# Substitutions in an antibody against a Holdemanella HMA2 domain

A lone tryptophan marks one edge of the site considered here, on the HMA2 domain-containing protein from Holdemanella. The binder is an antibody Fv, with each chain numbered sequentially. All structures are predicted, and the outcomes are computed from them rather than measured.

Target: MSSFTIAHDIPGRMRILYGKNKLSSVQGEVLKKDLYAWPMIESVEVINVTGSVLMLYDKAQKGLLLNKLKDLDI

Starting design, the first running best: VH: EVQLQQSGAELVRPGASVKLSCKASGYTSTNVLFHWVKQTPVHGLEWIGAIKLVNGGTVYNQKFKGKATLTADISSTTAYMELRSLTSEDSAVYFCISNRIRSEIFYWGQGTTLTVSS VL: DIVMTQSPSSLAVSAGEKVTLSCKSSQSLKVPDDPDDVLAWYQQKPGLSPTLLIYWASTRFSGVPDRFTGSGSGTDFTLTITSVQAEDLAVYYCKQDLYDLTFGGGTKLEIK

A model of the two together, with the target as the first chain:
Amino acid sequence: MSSFTIAHDIPGRMRILYGKNKLSSVQGEVLKKDLYAWPMIESVEVINVTGSVLMLYDKAQKGLLLNKLKDLDI
Amino acid sequence: EVQLQQSGAELVRPGASVKLSCKASGYTSTNVLFHWVKQTPVHGLEWIGAIKLVNGGTVYNQKFKGKATLTADISSTTAYMELRSLTSEDSAVYFCISNRIRSEIFYWGQGTTLTVSS
Amino acid sequence: DIVMTQSPSSLAVSAGEKVTLSCKSSQSLKVPDDPDDVLAWYQQKPGLSPTLLIYWASTRFSGVPDRFTGSGSGTDFTLTITSVQAEDLAVYYCKQDLYDLTFGGGTKLEIK
Repeated sequence: MSSFTIAHDIPGRMRILYGKNKLSSVQGEVLKKDLYAWPMIESVEVINVTGSVLMLYDKAQKGLLLNKLKDLDI
Repeated sequence: EVQLQQSGAELVRPGASVKLSCKASGYTSTNVLFHWVKQTPVHGLEWIGAIKLVNGGTVYNQKFKGKATLTADISSTTAYMELRSLTSEDSAVYFCISNRIRSEIFYWGQGTTLTVSS
Repeated sequence: DIVMTQSPSSLAVSAGEKVTLSCKSSQSLKVPDDPDDVLAWYQQKPGLSPTLLIYWASTRFSGVPDRFTGSGSGTDFTLTITSVQAEDLAVYYCKQDLYDLTFGGGTKLEIK
């Protein structure tokens, strides 16, 4: 799994850059499905060409979100 | 207004399985969570896990992995918890709790009493 | 896991008295990079399910009497009942959900 960086983070809205600049359509769909299954995630948008992932999430569970994101970062 | 209606009391023997239900009314979205909580006099309130209605995504308290399995039915807005390999330690009142994602207002069901007796 | 420790475990007071209940967490309950604390108080009357009193540490839920006040931040939180009434007989629980949900052990309030 490629590492990610947090590009923007405001209450309830986080954008990360996942992997290289581009994701295949399969990689993008798998990532979207995996993230959307997390309980604190309300919505996920993946832009394959930039590897950008926008998450709308429950800020009250940001602690859990950050812990789960560690599993994405080796 | 959200209301949670849980299934009725259960009396079961050790080794059996039981499936508890929790039906929600009053939600206008499927972006909701259901949680299950065990209450005993000795341990108080213990969170078992949660399930997201819209996609079935789950998270479990490590203590209850292997004991509890959470499922949900979107069309009926109903959450289920199956408890397997029952022992007397599983005797408790079980609550379902639900909230809209992004809301800290949690609604509680009336509780279901489970008695495991030989 | 976040451990939530409540004190006292029980107390008995006369109607009209002020009581203060403590809840301490093993880790900060503040949302990272945010001033808000993810701490709630619940009241459980005998034979009933818990009901919400306070969320976000100090926000009173709709319909909860003014005599219930939540305060505190970080790891130390307090529920204050300024004039206890007979119907306040209950066990009071604090809860956090910044991580996996955990509850305090409860404080049993009795009215003499």

## VL proline 32 to alanine and tyrosine 99 to serine

VL Pro32, in CDR-L1, rests against target Lys62 and Leu66 and makes a backbone hydrogen bond to Lys62. VL Tyr99, in CDR-L3, lies on target Gly63 and Asn67. Shrinking both is expected to hurt. No reliable binding arrangement emerges; lost packing may be responsible, but neither substitution can be singled out.

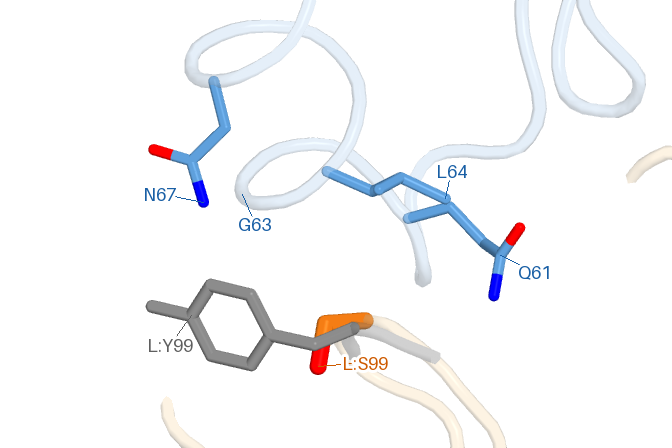
VL tyrosine 99 to serine near target Gly63 and Asn67, with the old side chain gray, the new one orange and target residues blue. Each close-up shows one of several predicted models, with close polar atoms joined by dashes; the description keeps to bonds found in a majority of the models.

## VH lysine 52 to phenylalanine and VL tyrosine 99 to phenylalanine

VH Lys52, in CDR-H2, hydrogen-bonds to the backbone of target Tyr36, Trp38 and Ile41, while VL Tyr99 covers target Gly63 and Asn67. With phenylalanine at both positions, the candidate comes out behind in the prediction. Its placement is uncertain. VL loses only a hydroxyl, whereas VH loses a charged hydrogen-bond donor, the likelier cost.

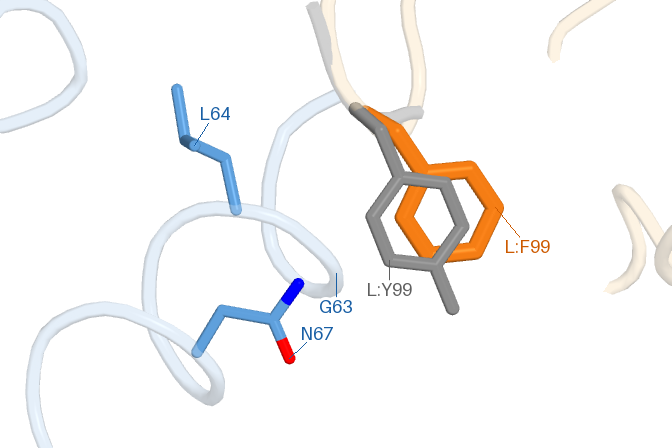
VL tyrosine 99 to phenylalanine, overlaid on the earlier complex beside target Gly63, Leu64 and Asn67.

## VH arginine 102 to glutamate

VH Arg102, in CDR-H3, forms a salt bridge with target Glu42, hydrogen-bonds to the Gly12 backbone and leans on Tyr57 and Asp58. The prediction puts the charge reversal behind. The complex is poorly defined, plausibly because glutamate brings negative charge between two target acids.

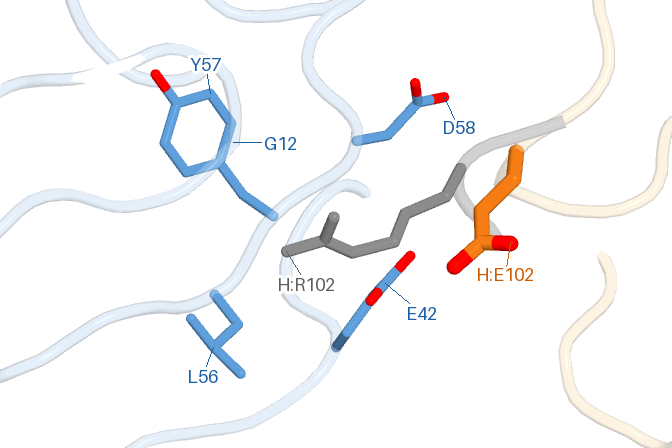
VH arginine 102 to glutamate among target Gly12, Glu42, Tyr57 and Asp58.

## VH asparagine 55 to aspartate and VL aspartate 97 to tyrosine

VH Asn55 hydrogen-bonds to the backbone of target Tyr36, and VL Asp97 only grazes target Ala60 and Gln61. Together the substitutions are expected to hurt, and the model finds no dependable fit. Aspartate cannot donate a hydrogen bond as an amide does, and tyrosine may crowd CDR-L3; either could matter.

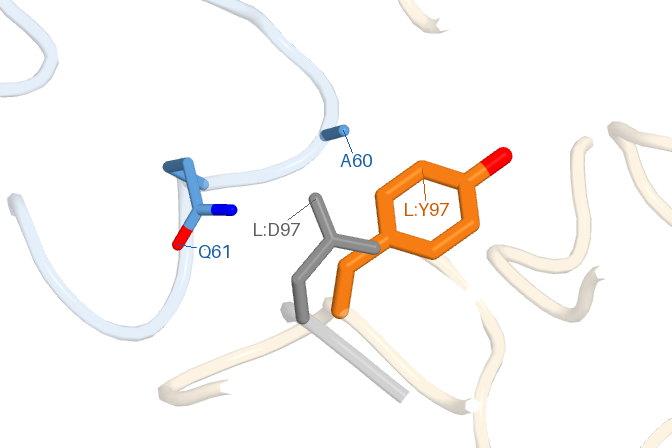
VL aspartate 97 to tyrosine near target Ala60 and Gln61.

## VH glycine 57 to tryptophan

VH Gly57, in CDR-H2, just brushes target Ala37. With tryptophan here, the candidate falls behind in the prediction. It has no convincing position on the target, perhaps because this spot tolerates a side chain poorly.

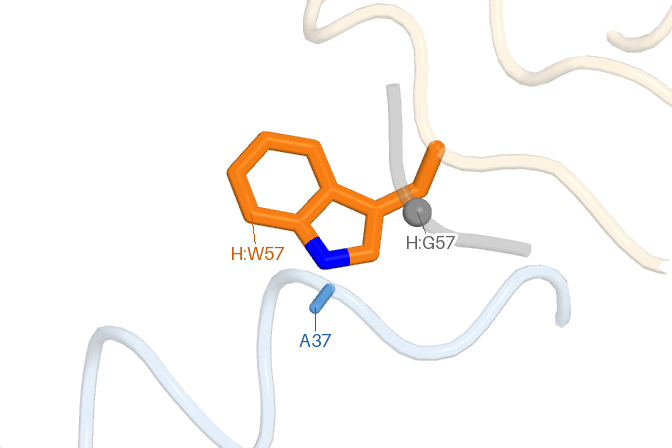
VH glycine 57 to tryptophan beside target Ala37.

## VH isoleucine 101 to valine and arginine 102 to alanine

VH Ile101 lies against target Glu42, the salt-bridge partner of VH Arg102. Shortening both is expected to hurt. The binding geometry becomes unclear. Alanine can supply neither the salt bridge nor the bond to target Gly12, a likely cost, though valine may contribute.

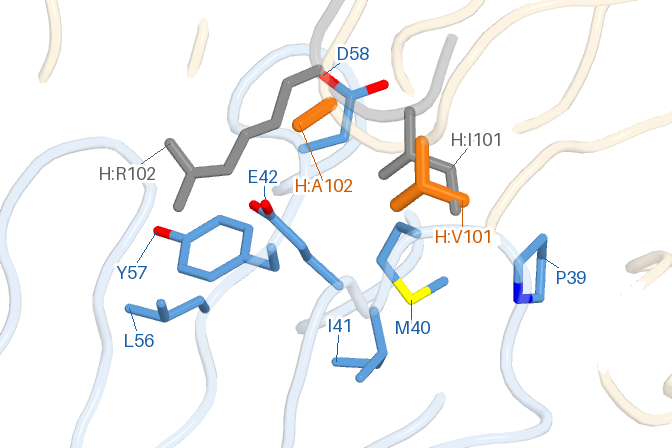
VH isoleucine 101 to valine and arginine 102 to alanine near target Glu42, Tyr57 and Asp58.

## VH lysine 52 to phenylalanine alone

VH Lys52, with its bonds to target Tyr36, Trp38 and Ile41, now becomes phenylalanine by itself. This candidate comes out behind in the prediction and yields no trustworthy complex. The substitution is thus unfavorable without any change in VL, presumably because a ring cannot donate hydrogen bonds to backbone carbonyls.

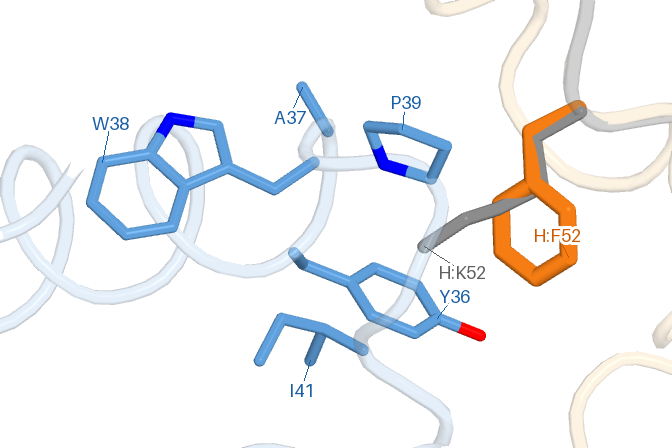
VH lysine 52 to phenylalanine, overlaid on the earlier complex near target Tyr36, Trp38 and Ile41.

## VL leucine 98 to tyrosine

VL Leu98, in CDR-L3, sits against target Gly63 and forms backbone-to-backbone hydrogen bonds with Gly63 and Leu64. Tyrosine is expected to hurt. The antibody's placement is unresolved, and the ring may be too bulky so near the target helix.

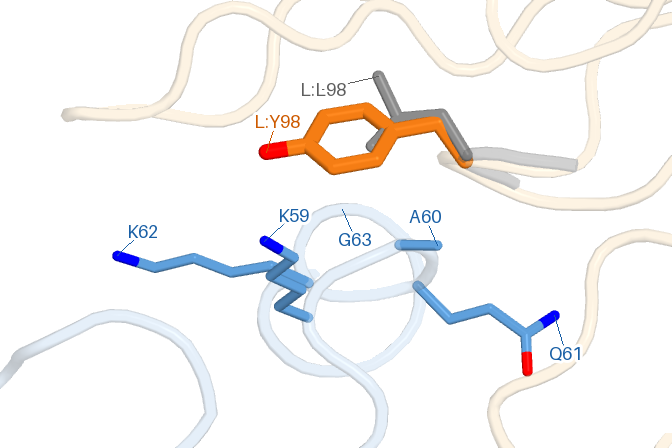
VL leucine 98 to tyrosine beside target Lys59 through Gly63.

## VL tryptophan 56 to isoleucine

VL Trp56, in CDR-L2, lies across target Lys59 and Ala60. Isoleucine leaves the candidate behind in the prediction, with no clear docking arrangement. A small branched side chain probably cannot replace the indole's broad face.

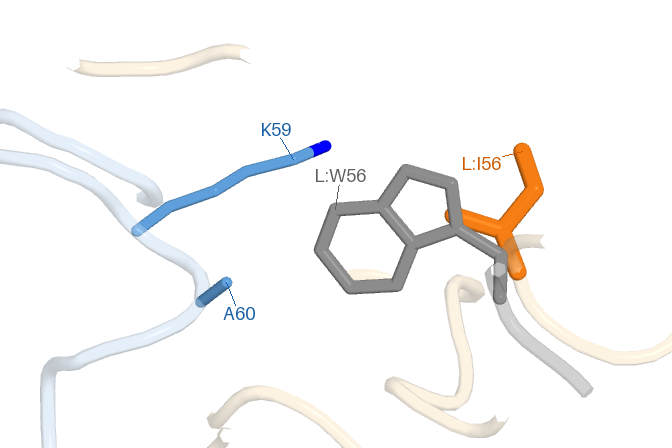
VL tryptophan 56 to isoleucine beside target Lys59 and Ala60.

## VH lysine 52 to proline

Proline replaces VH Lys52, the partner of the target backbone at Tyr36, Trp38 and Ile41. It is expected to hurt, and the modelled complex is unreliable. Like phenylalanine, proline lacks the amino group, the likely common cause; it may also distort CDR-H2.

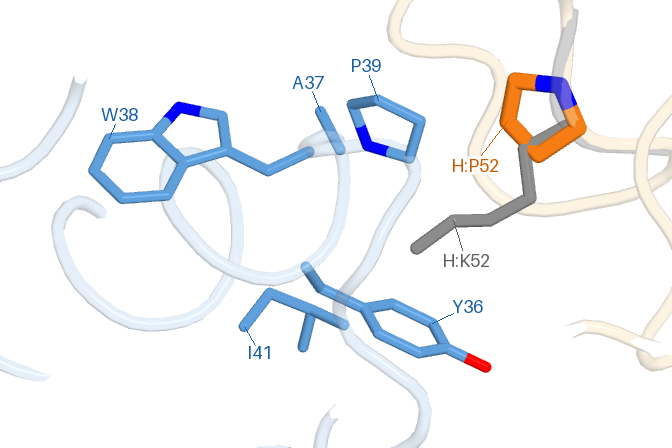
VH lysine 52 to proline, overlaid on the earlier complex near target Tyr36, Trp38 and Ile41.

## VL leucine 98 to alanine

VL Leu98, bonded through its backbone to target Gly63 and Leu64, is trimmed to alanine. The candidate comes out ahead in the prediction and becomes the running best. VL Ala98 only skims target Ala60, Gln61 and Leu64, while VL Asp97 gains a backbone hydrogen bond to target Gln61. Read alongside the tyrosine result, this suggests that less bulk lets CDR-L3 settle more comfortably.

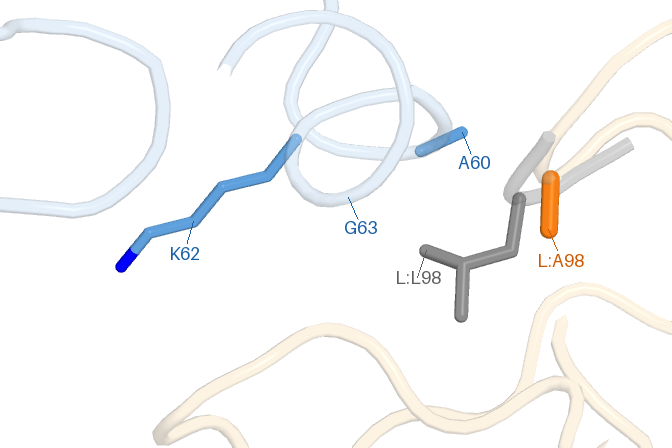
VL leucine 98 to alanine near target Ala60, Lys62 and Gly63.

## VH glycine 57 to alanine

VH Gly57, at the edge of target Ala37, gains a methyl group. This is expected to hurt greatly, and no credible complex results. Since both alanine and tryptophan fare poorly, the loop may need glycine's backbone freedom or lack room for any side chain. The slight original contact does not explain the effect.

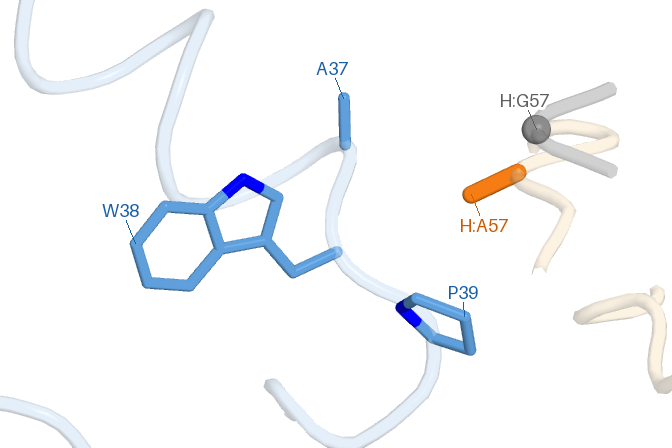
VH glycine 57 to alanine near target Ala37, Trp38 and Pro39.

## VL aspartate 97 to asparagine and tyrosine 99 to aspartate

In the running best, VL Asp97 sits near the like-charged target Asp58, and VL Tyr99 rests on target Gly63 and Leu64. Both make backbone hydrogen bonds to target Gln61. The pair of substitutions is expected to help and is carried forward. Both bonds survive, while the charge conflict and the tyrosine's packing disappear. Reduced repulsion is a plausible reason, although the substitutions are not tested separately.

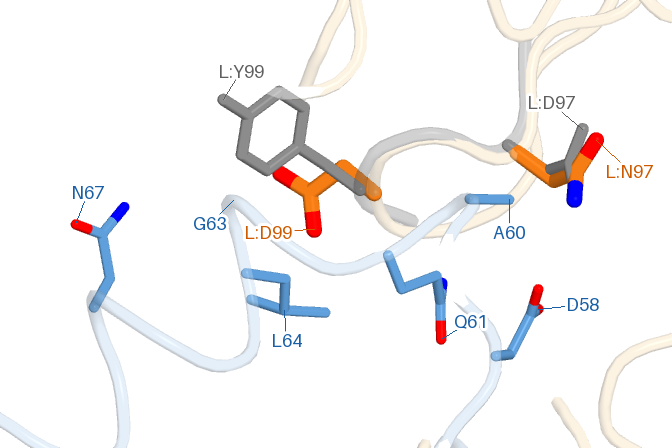
VL aspartate 97 to asparagine and tyrosine 99 to aspartate near target Asp58, Gln61 and Leu64.

## VH arginine 100 to aspartate and VL proline 32 to isoleucine

VH Arg100 has no consistent target contact. VL Pro32 now lies against target Lys62 and Gly63, keeping its backbone bond to Lys62. The candidate comes out far behind in the prediction, without a well-defined complex. Losing proline may loosen CDR-L1, or the charge reversal may disturb CDR-H3.

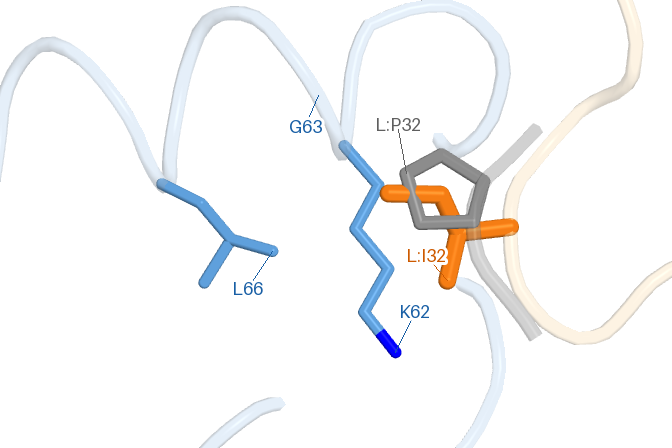
VL proline 32 to isoleucine near target Lys62, Gly63 and Leu66.

## VH glutamate 104 to glutamine and VL aspartate 100 to tyrosine

VH Glu104, in CDR-H3, holds a negative charge near target Asp58, while VL Asp100, in CDR-L3, makes no lasting contact. The prediction places this candidate ahead, making it the running best. VH Gln104 hydrogen-bonds to target Asp58 and VL Tyr100 packs against target Leu64, though VL Asp99 loses its bond to target Gln61. Both the exchange of repulsion for a hydrogen bond and the added nonpolar contact could contribute.

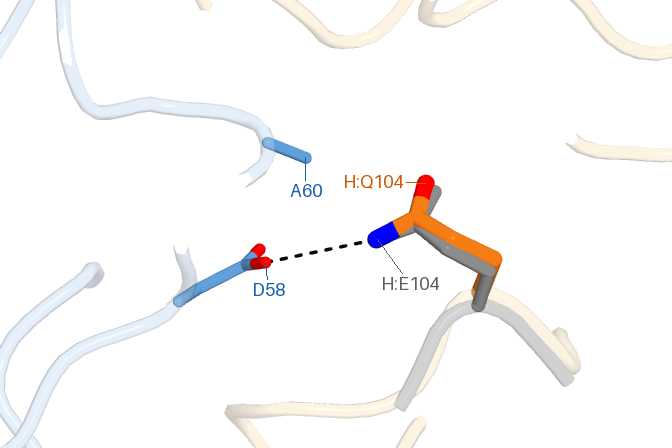
VH glutamate 104 to glutamine near target Asp58 and Ala60.

## VH arginine 102 to lysine

VH Arg102 still pairs with target Glu42, touches Tyr57 and bonds to the Gly12 backbone. Lysine comes out about level in the prediction, so the running best keeps arginine. The lysine preserves the salt bridge and lies against target Glu42, Tyr57 and Asp58. The Gly12 bond goes, but VH Asn31 gains one to the target Glu42 backbone. Given the glutamate and alanine results, positive charge appears to be what matters most.

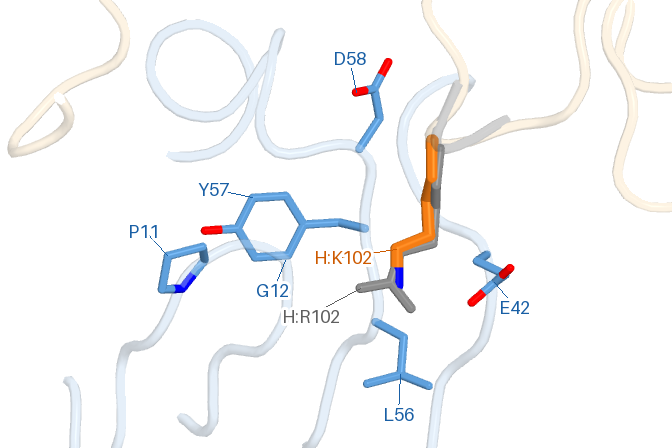
VH arginine 102 to lysine among target Gly12, Glu42, Tyr57 and Asp58.

## What the target asks of a binder

The overall best carries VH glutamate 104 to glutamine and four VL substitutions: aspartate 97 to asparagine, leucine 98 to alanine, tyrosine 99 to aspartate and aspartate 100 to tyrosine. It comes out far ahead of the start in the prediction, with a confidently modelled interface.

Final design: VH: EVQLQQSGAELVRPGASVKLSCKASGYTSTNVLFHWVKQTPVHGLEWIGAIKLVNGGTVYNQKFKGKATLTADISSTTAYMELRSLTSEDSAVYFCISNRIRSQIFYWGQGTTLTVSS VL: DIVMTQSPSSLAVSAGEKVTLSCKSSQSLKVPDDPDDVLAWYQQKPGLSPTLLIYWASTRFSGVPDRFTGSGSGTDFTLTITSVQAEDLAVYYCKQNADYLTFGGGTKLEIK

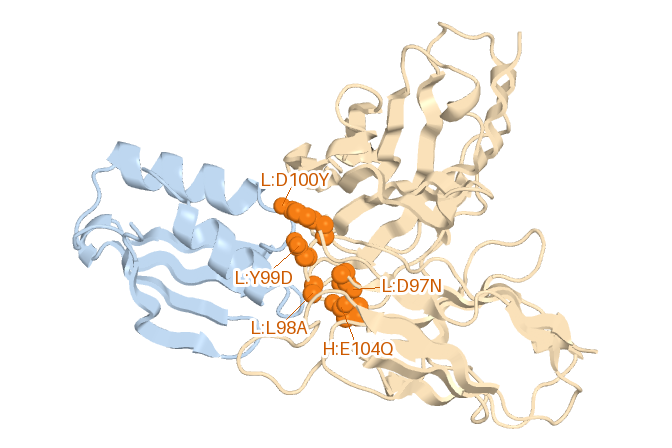
The final complex, with the target pale blue, the antibody pale orange and the substituted side chains as orange spheres.

On VH, the predictions favor lysine at 52 for the target backbone around Trp38, arginine or lysine at 102 for target Glu42, and glycine at 57. On VL, they favor tryptophan at 56 over target Lys59 and Ala60, and a small residue at 98.

Support from paired substitutions is less direct. It favors neutral amides at VH 104 and VL 97 near target Asp58, tyrosine at VL 100 against target Leu64, and retaining VH Asn55 and VL Pro32. VL Asp33 forms a modelled salt bridge with target Lys62, as VL Asp34 and Asp36 do with Lys59, though none is varied.

The predictions argue against negative charge facing target Glu42 or Asp58, loss of the amino group at VH 52, a side chain at VH 57 and bulk at VL 98.